# Reshaping a minibinder for Ancylobacter glutathione peroxidase

The target is glutathione peroxidase from Ancylobacter.

Target sequence: MSEPLPDRLSSDPSSPFHNAELLERGVGIRFKGAEKTNVEEYCVSEGWIRVSVGKAKDRAGNPMTVKLVGPVEPYLRDPAD

Starting binder: SEAELKLKKRILRLYRKNPFFSEPVVDFFESIEVEPDMTLDEFYEFLKEFAEGEASELVSREEYEENREALMILLDETEDLIEEFRRQ

Structure prediction before any mutation:
């Protein structure tokens, strides 16, 4: 049985929602019906994504993100073979 | 701070109500949830990156180009508001 994408997924290795195997396969995000890039984290049930903003960094040197609220549809870009 | 959160919300409202933005750009700003943990400097940097085209992928490149002038004008207004806030 193929594993569906999780409800919440983060690119931050220290996050409990991180999943390196899924991220290596390539995860695409549609937000409010449009493809979004630079997505650092999503949550389908709560209806949000976090997107990086250009090359801006926070004080810790991590990508600066902004939270966008709306319908989220994650999908796999690189089907497993 | 609570005062900084109020300022960020006021600034975001100016973006959401700007009559010179196209509907997709307004919709993008309406999607933003202002978080208390983002500093005022970080919030300004986000707006600056968007206005300068570094974050144009957050809307389409075409939509960004149609709104560029209005974005830069509002960024200047935002800088003035932040300076006024800091003089208090």
């Amino acid at each position: 049985m193929s594993e569906p994408l999780p409800d919440r997924l983060s690119s931050d290795p220290s996050s409990p929602f991180h999943n390196a195997e899924l991220l290596e396969r390539g995860v695409g995000i549609r937000f409010k019906g449009a493809e979004k890039t630079n997505v650092e984290e999503y949550c389908v049930s709560e209806g949000w994504i976090r997107v990086s903003v250009g090359k801006a960094k926070d004080r810790a040197g991590n990508p600066m993100t902004v939270k966008l609220v709306g319908p989220v549809e994650p999908y796999l870009r690189d089907p497993a073979d | 701070s609570e005062a900084e959160l109020k300022l960020k919300k006021r600034i975001l409202r100016l973006y959401r109500k700007n009559p010179f933005f196209s509907e997709p750009v307004v919709d993008f700003f309406e999607s933003i949830e202002v978080e208390p943990d983002m500093t005022l400097d970080e919030f300004y940097e986000f707006l600056k990156e968007f206005a300068e085209g570094e974050a144009s992928e957050l809307v389409s490149r075409e939509e960004y180009e149609e709104n560029r002038e209005a974005l830069m004008i509002l960024l200047d207004e935002t800088e003035d508001l932040i300076e006024e806030f800091r003089r208090q």

All structures and binding changes here are computed predictions, not measurements.

## Step 1: E57D

Predicted gain, loss or no change from E57D?

Result: No real change. The binder's E57, in helix 4, hydrogen-bonds to target T37 and N38. The shorter aspartate keeps only N38, while binder T39 picks up target R59. The starting binder remains the working design.

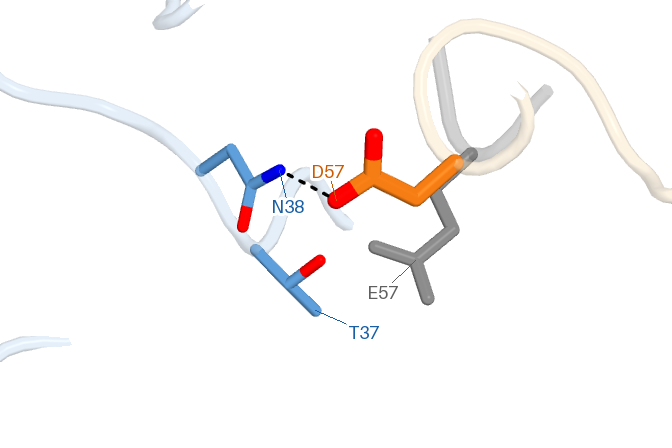
E57D beside target T37 and N38, with the old side chain gray, the new one orange and the target blue. The close-ups each come from a single predicted structure, whose polar contacts are dashed; the text counts only contacts that most of the models share.

## Step 2: D27Q/E35R/E54Y

Up, down or flat: where does D27Q/E35R/E54Y send predicted binding?

Result: Far down, with no reliable pose. Binder D27 and E35 normally form salt bridges with target K32 and R50, while binder E54 only grazes target G54. Removing both acids and placing arginine near R50 plausibly spoils the charge match.

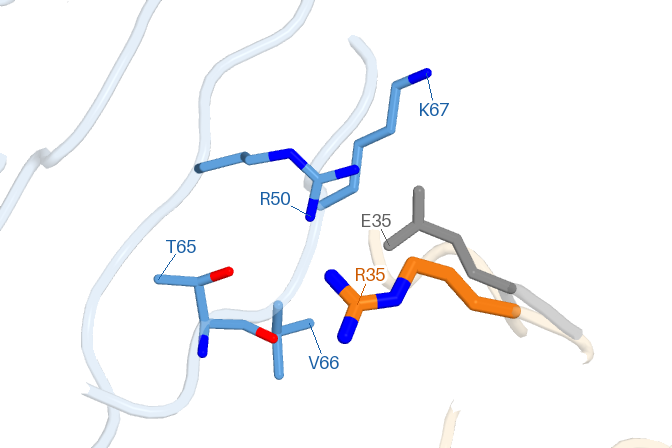
E35R overlaid on the earlier pose, near target R50 and K67.

## Step 3: E35W/F46V/E49K

Is E35W/F46V/E49K expected to hurt binding?

Result: Yes, badly. The binder's W35 rests against target V66 and K67 but cannot form the R50 salt bridge. In helix 3, V46 and K49 still touch target V53 but lose V66 and A56 respectively. Any of these losses could contribute.

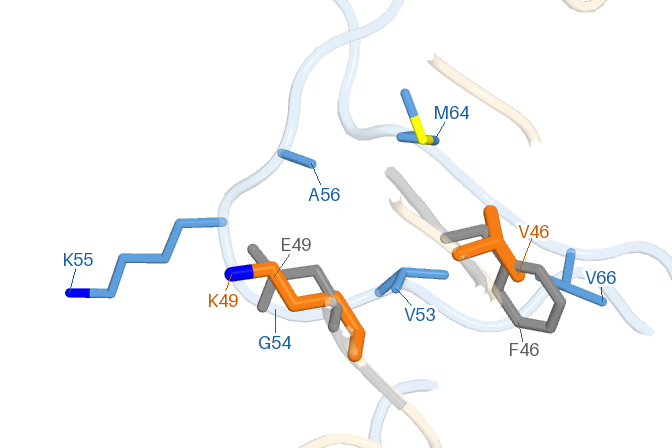
F46V and E49K near target V53, A56 and V66.

## Step 4: A55T/E57I/L58Q

Is modelled binding gained or reduced with A55T/E57I/L58Q?

Result: Neither; it is about the same. Binder position 55 stays marginal, and I57 gives up the hydrogen bonds to target T37 and N38. Q58 trades leucine's contacts with target K36 and V51 for a bond to the T37 backbone. Helix 4 seems tolerant here, but the working design stands.

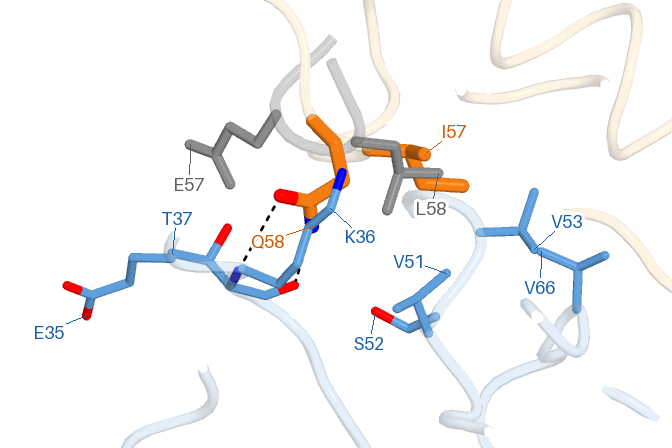
L58Q and E57I near target K36, T37, V51 and S52.

## Step 5: I32V/E33I/E35M

Does the model see a gain, a loss or no change from I32V/E33I/E35M?

Result: A large loss, and a different pose. The binder's V32 and M35 now lie against target V53 and V66, with M35 also reaching L68. But binder position 33 loses its backbone pairing and salt bridge with target K67, and the R50 bridge disappears. Greasy contacts apparently cannot replace this loop's polar ones.

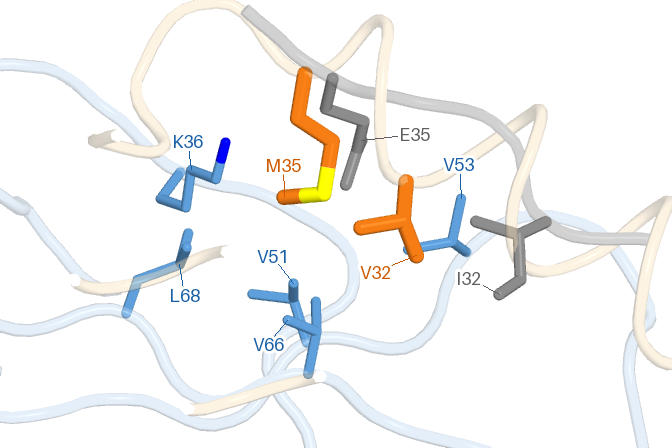
E35M and I32V near target V53, V66 and L68, with the old binder overlaid on the new pose.

## Step 6: E66A

With E66A, is predicted binding up, down or flat?

Result: Flat. Binder position 66, in helix 5, has no lasting target contact either way. Binder E42 gains a hydrogen bond to the target's R59 backbone, without evident benefit, and the substitution is dropped.

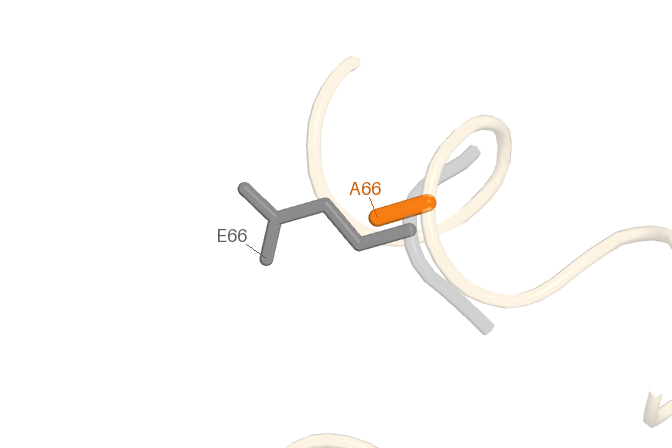
E66A, with no target residue close enough to show.

## Step 7: D27S

Would D27S harm computed binding?

Result: No, it is essentially neutral. Serine in binder helix 2 replaces the salt bridge to target K32 with hydrogen bonds, and other binder residues pick up target D58 and R59. The charge looks dispensable, but the working design keeps D27.

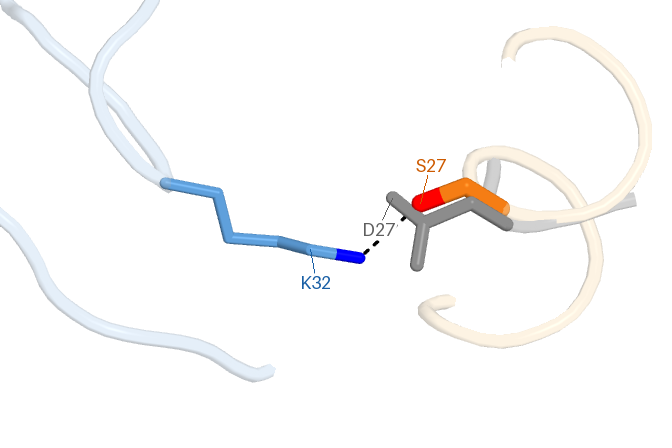
D27S beside target K32.

## Step 8: E49L

Does E49L raise or reduce expected binding?

Result: It raises it. Binder E49 lies against target V53 and A56. Leucine keeps only V53, but is probably a better partner for that nonpolar side chain than a charged glutamate. Binder A55 also settles against V53, and E57 bonds to the target's G54 backbone. E49L joins the working design.

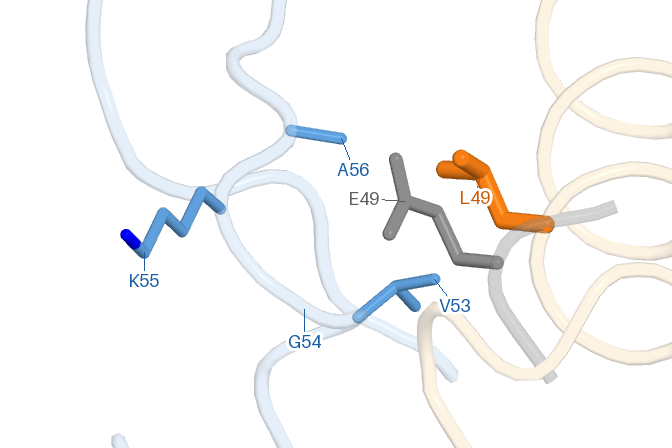
E49L near target V53 and A56.

## Step 9: F28N/E35R/E54R

Gain, loss or no change in the prediction for F28N/E35R/E54R?

Result: A large loss, with no dependable pose. The binder gives up the F28 ring that covers target L68 and again reverses the charge facing target R50. Both are plausible causes, though the peripheral E54R cannot be cleared.

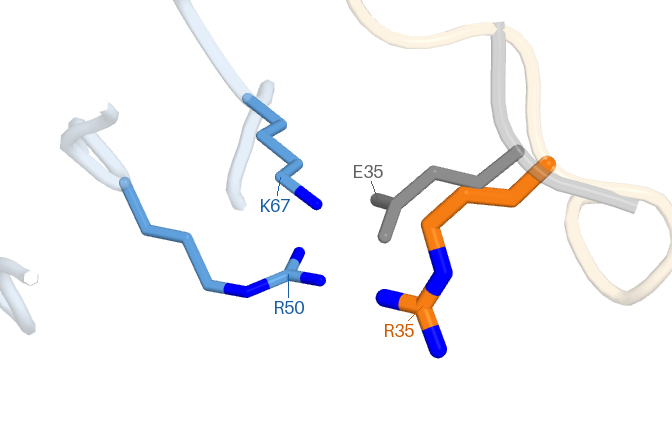
E35R overlaid on the earlier pose, beside target R50 and K67.

## Step 10: S31V/E33D/E42H

Does S31V/E33D/E42H move modelled binding up, down or nowhere?

Result: Down. The binder's V31 keeps its backbone pairing with target V69 but cannot hydrogen-bond to target K32 as serine does. D33 preserves the target K67 contacts, and H42 adds a bond to the target's T65 backbone. Elsewhere, the binder's D27 salt bridge and its contacts from A55 to V53 and L58 to K36 vanish. The weakened hold on K32 may be part of the cost.

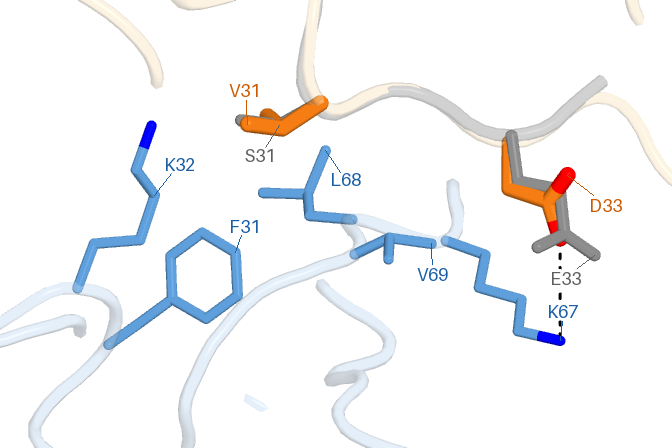
S31V and E33D near target K32, K67 and V69.

## Step 11: E4D/E45R/E52T

Is E4D/E45R/E52T predicted to damage binding?

Result: No, it helps. Binder positions 4 and 52 make no stable target contact before or after. In helix 3, R45 keeps glutamate's contact with target M64 and adds a hydrogen bond to the target's K57 backbone, while binder E57 loses its bond to N38. Arginine's reach is an appealing explanation, but it is never tested alone. All three enter the working design.

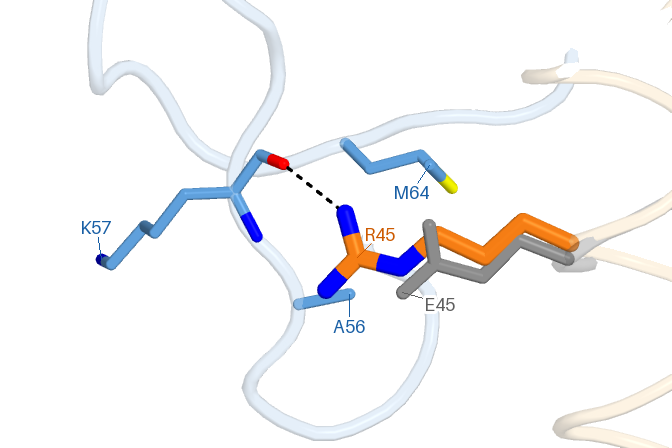
E45R near target A56, K57 and M64.

## Step 12: E42D

Is computed binding gained or reduced with E42D?

Result: Neither. Binder E42 only brushes target D58, R59 and M64. Aspartate rests against M64, apparently too small a difference to matter, so E42 stays.

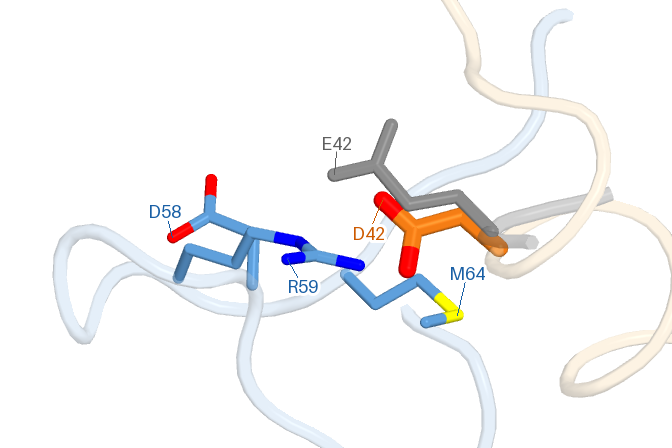
E42D near target D58, R59 and M64.

## Step 13: E23P

What is the forecast for E23P: gain, loss or no change?

Result: No appreciable change. Neither residue at this helix 2 position of the binder holds on to the target. Proline seems tolerated but is not adopted.

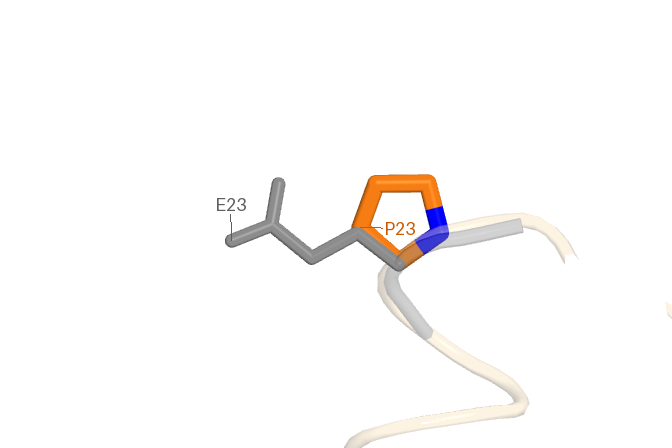
E23P, with no target residue within drawing range.

## Step 14: M38R

Up, down or flat for predicted binding with M38R?

Result: Far down, and no trustworthy pose emerges. The binder's loop residue M38 only skims target T65, so its contacts do not explain this. Arginine might be repelled by nearby target R50, or methionine might support the binder's fold.

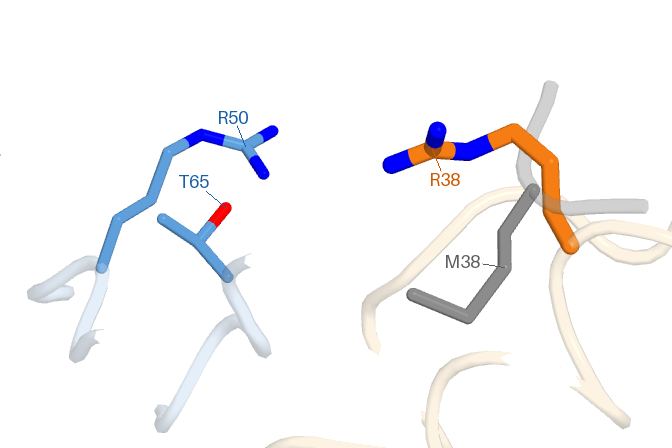
M38R overlaid on the earlier pose, near target R50 and T65.

## Step 15: E57D

On the current working design, is E57D expected to hurt binding?

Result: No, it is about neutral. Binder position 57 exchanges a hydrogen bond to the target's G54 backbone for one to N38. The trade looks even, and E57 stays.

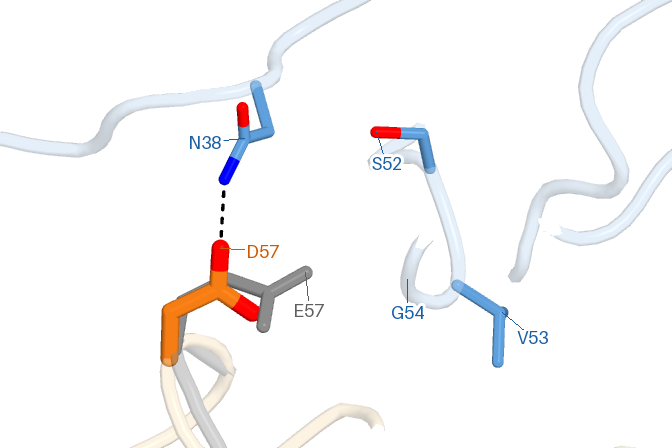
E57D near target N38 and G54.

## Step 16: I32V/E35L/E54D

Does I32V/E35L/E54D strengthen or weaken modelled binding?

Result: It weakens it sharply, leaving no credible pose. The binder's side chain against target V66 shrinks, and leucine cannot pair with target R50. Every variant lacking E35 fares badly, although each carries other substitutions, here including one at the marginal position 54.

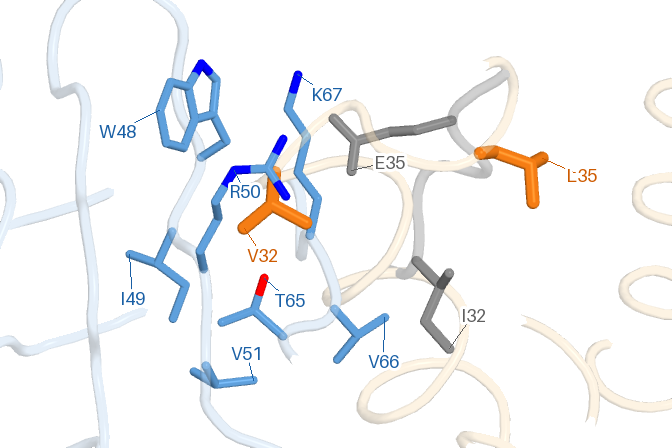
I32V and E35L overlaid on the earlier pose, near target R50, V66 and K67.

## Step 17: S31W/F46M/E54S

Predicted gain, loss or no change with S31W/F46M/E54S?

Result: A large loss, with no convincing pose. Binder S31 sits snugly among target F31, K32, L68 and V69, where tryptophan may not fit. F46M also removes the ring lying on target V53 and V66. Binder E54 is peripheral, yet every variant altering it does poorly, so the blame cannot be divided.

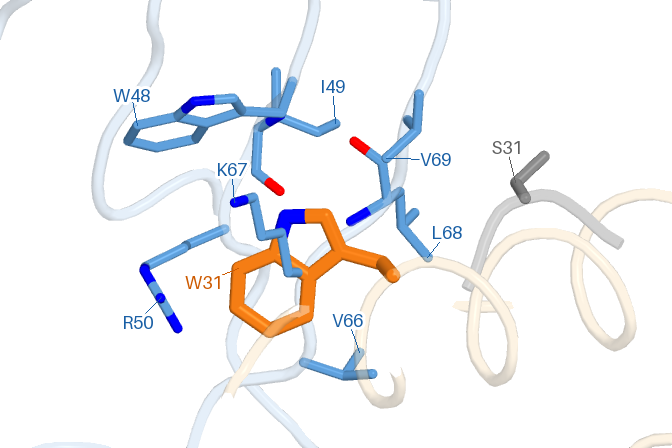
S31W overlaid on the earlier pose, near target K67, L68 and V69.

## What this target wants

The best design carries E4D/E45R/E49L/E52T. It has a confidently modelled interface and is predicted to bind better than the starting binder.

Final binder: SEADLKLKKRILRLYRKNPFFSEPVVDFFESIEVEPDMTLDEFYRFLKLFATGEASELVSREEYEENREALMILLDETEDLIEEFRRQ

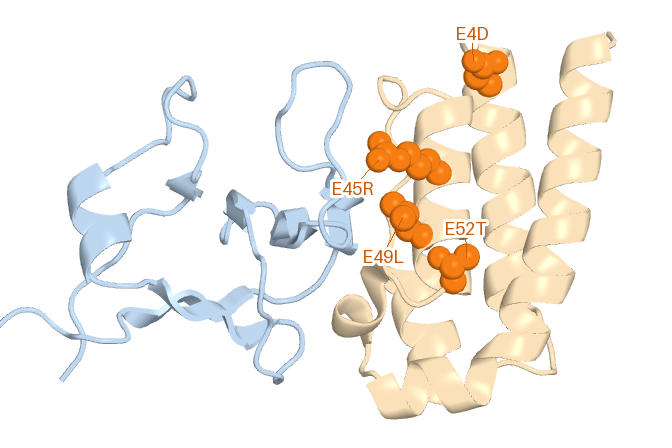
The final complex, target pale blue and binder pale orange, with substituted side chains as orange spheres.

The predictions favor a binder that pairs its backbone with the target's strand at K67 and V69, through binder E33 and S31. They favor a small polar residue at 31, acids at 33 and 35 facing target K67 and R50, and a hydrogen-bonding or acidic partner for target K32 at 27.

They also favor nonpolar cover: binder F28 on target L68, I32 and F46 on V66, and F46 and L49 on V53. Leucine at 49 is the only gain isolated to one substitution, while arginine at 45, reaching the target's K57 backbone, belongs to a favorable trio. Binder positions 23, 57 and 66 look forgiving.

The predictions argue against arginine at binder position 38. With less certainty, since the substitutions come in groups, they also discourage removing the acid at 35, crowding 31, or giving up the rings at 28 and 46.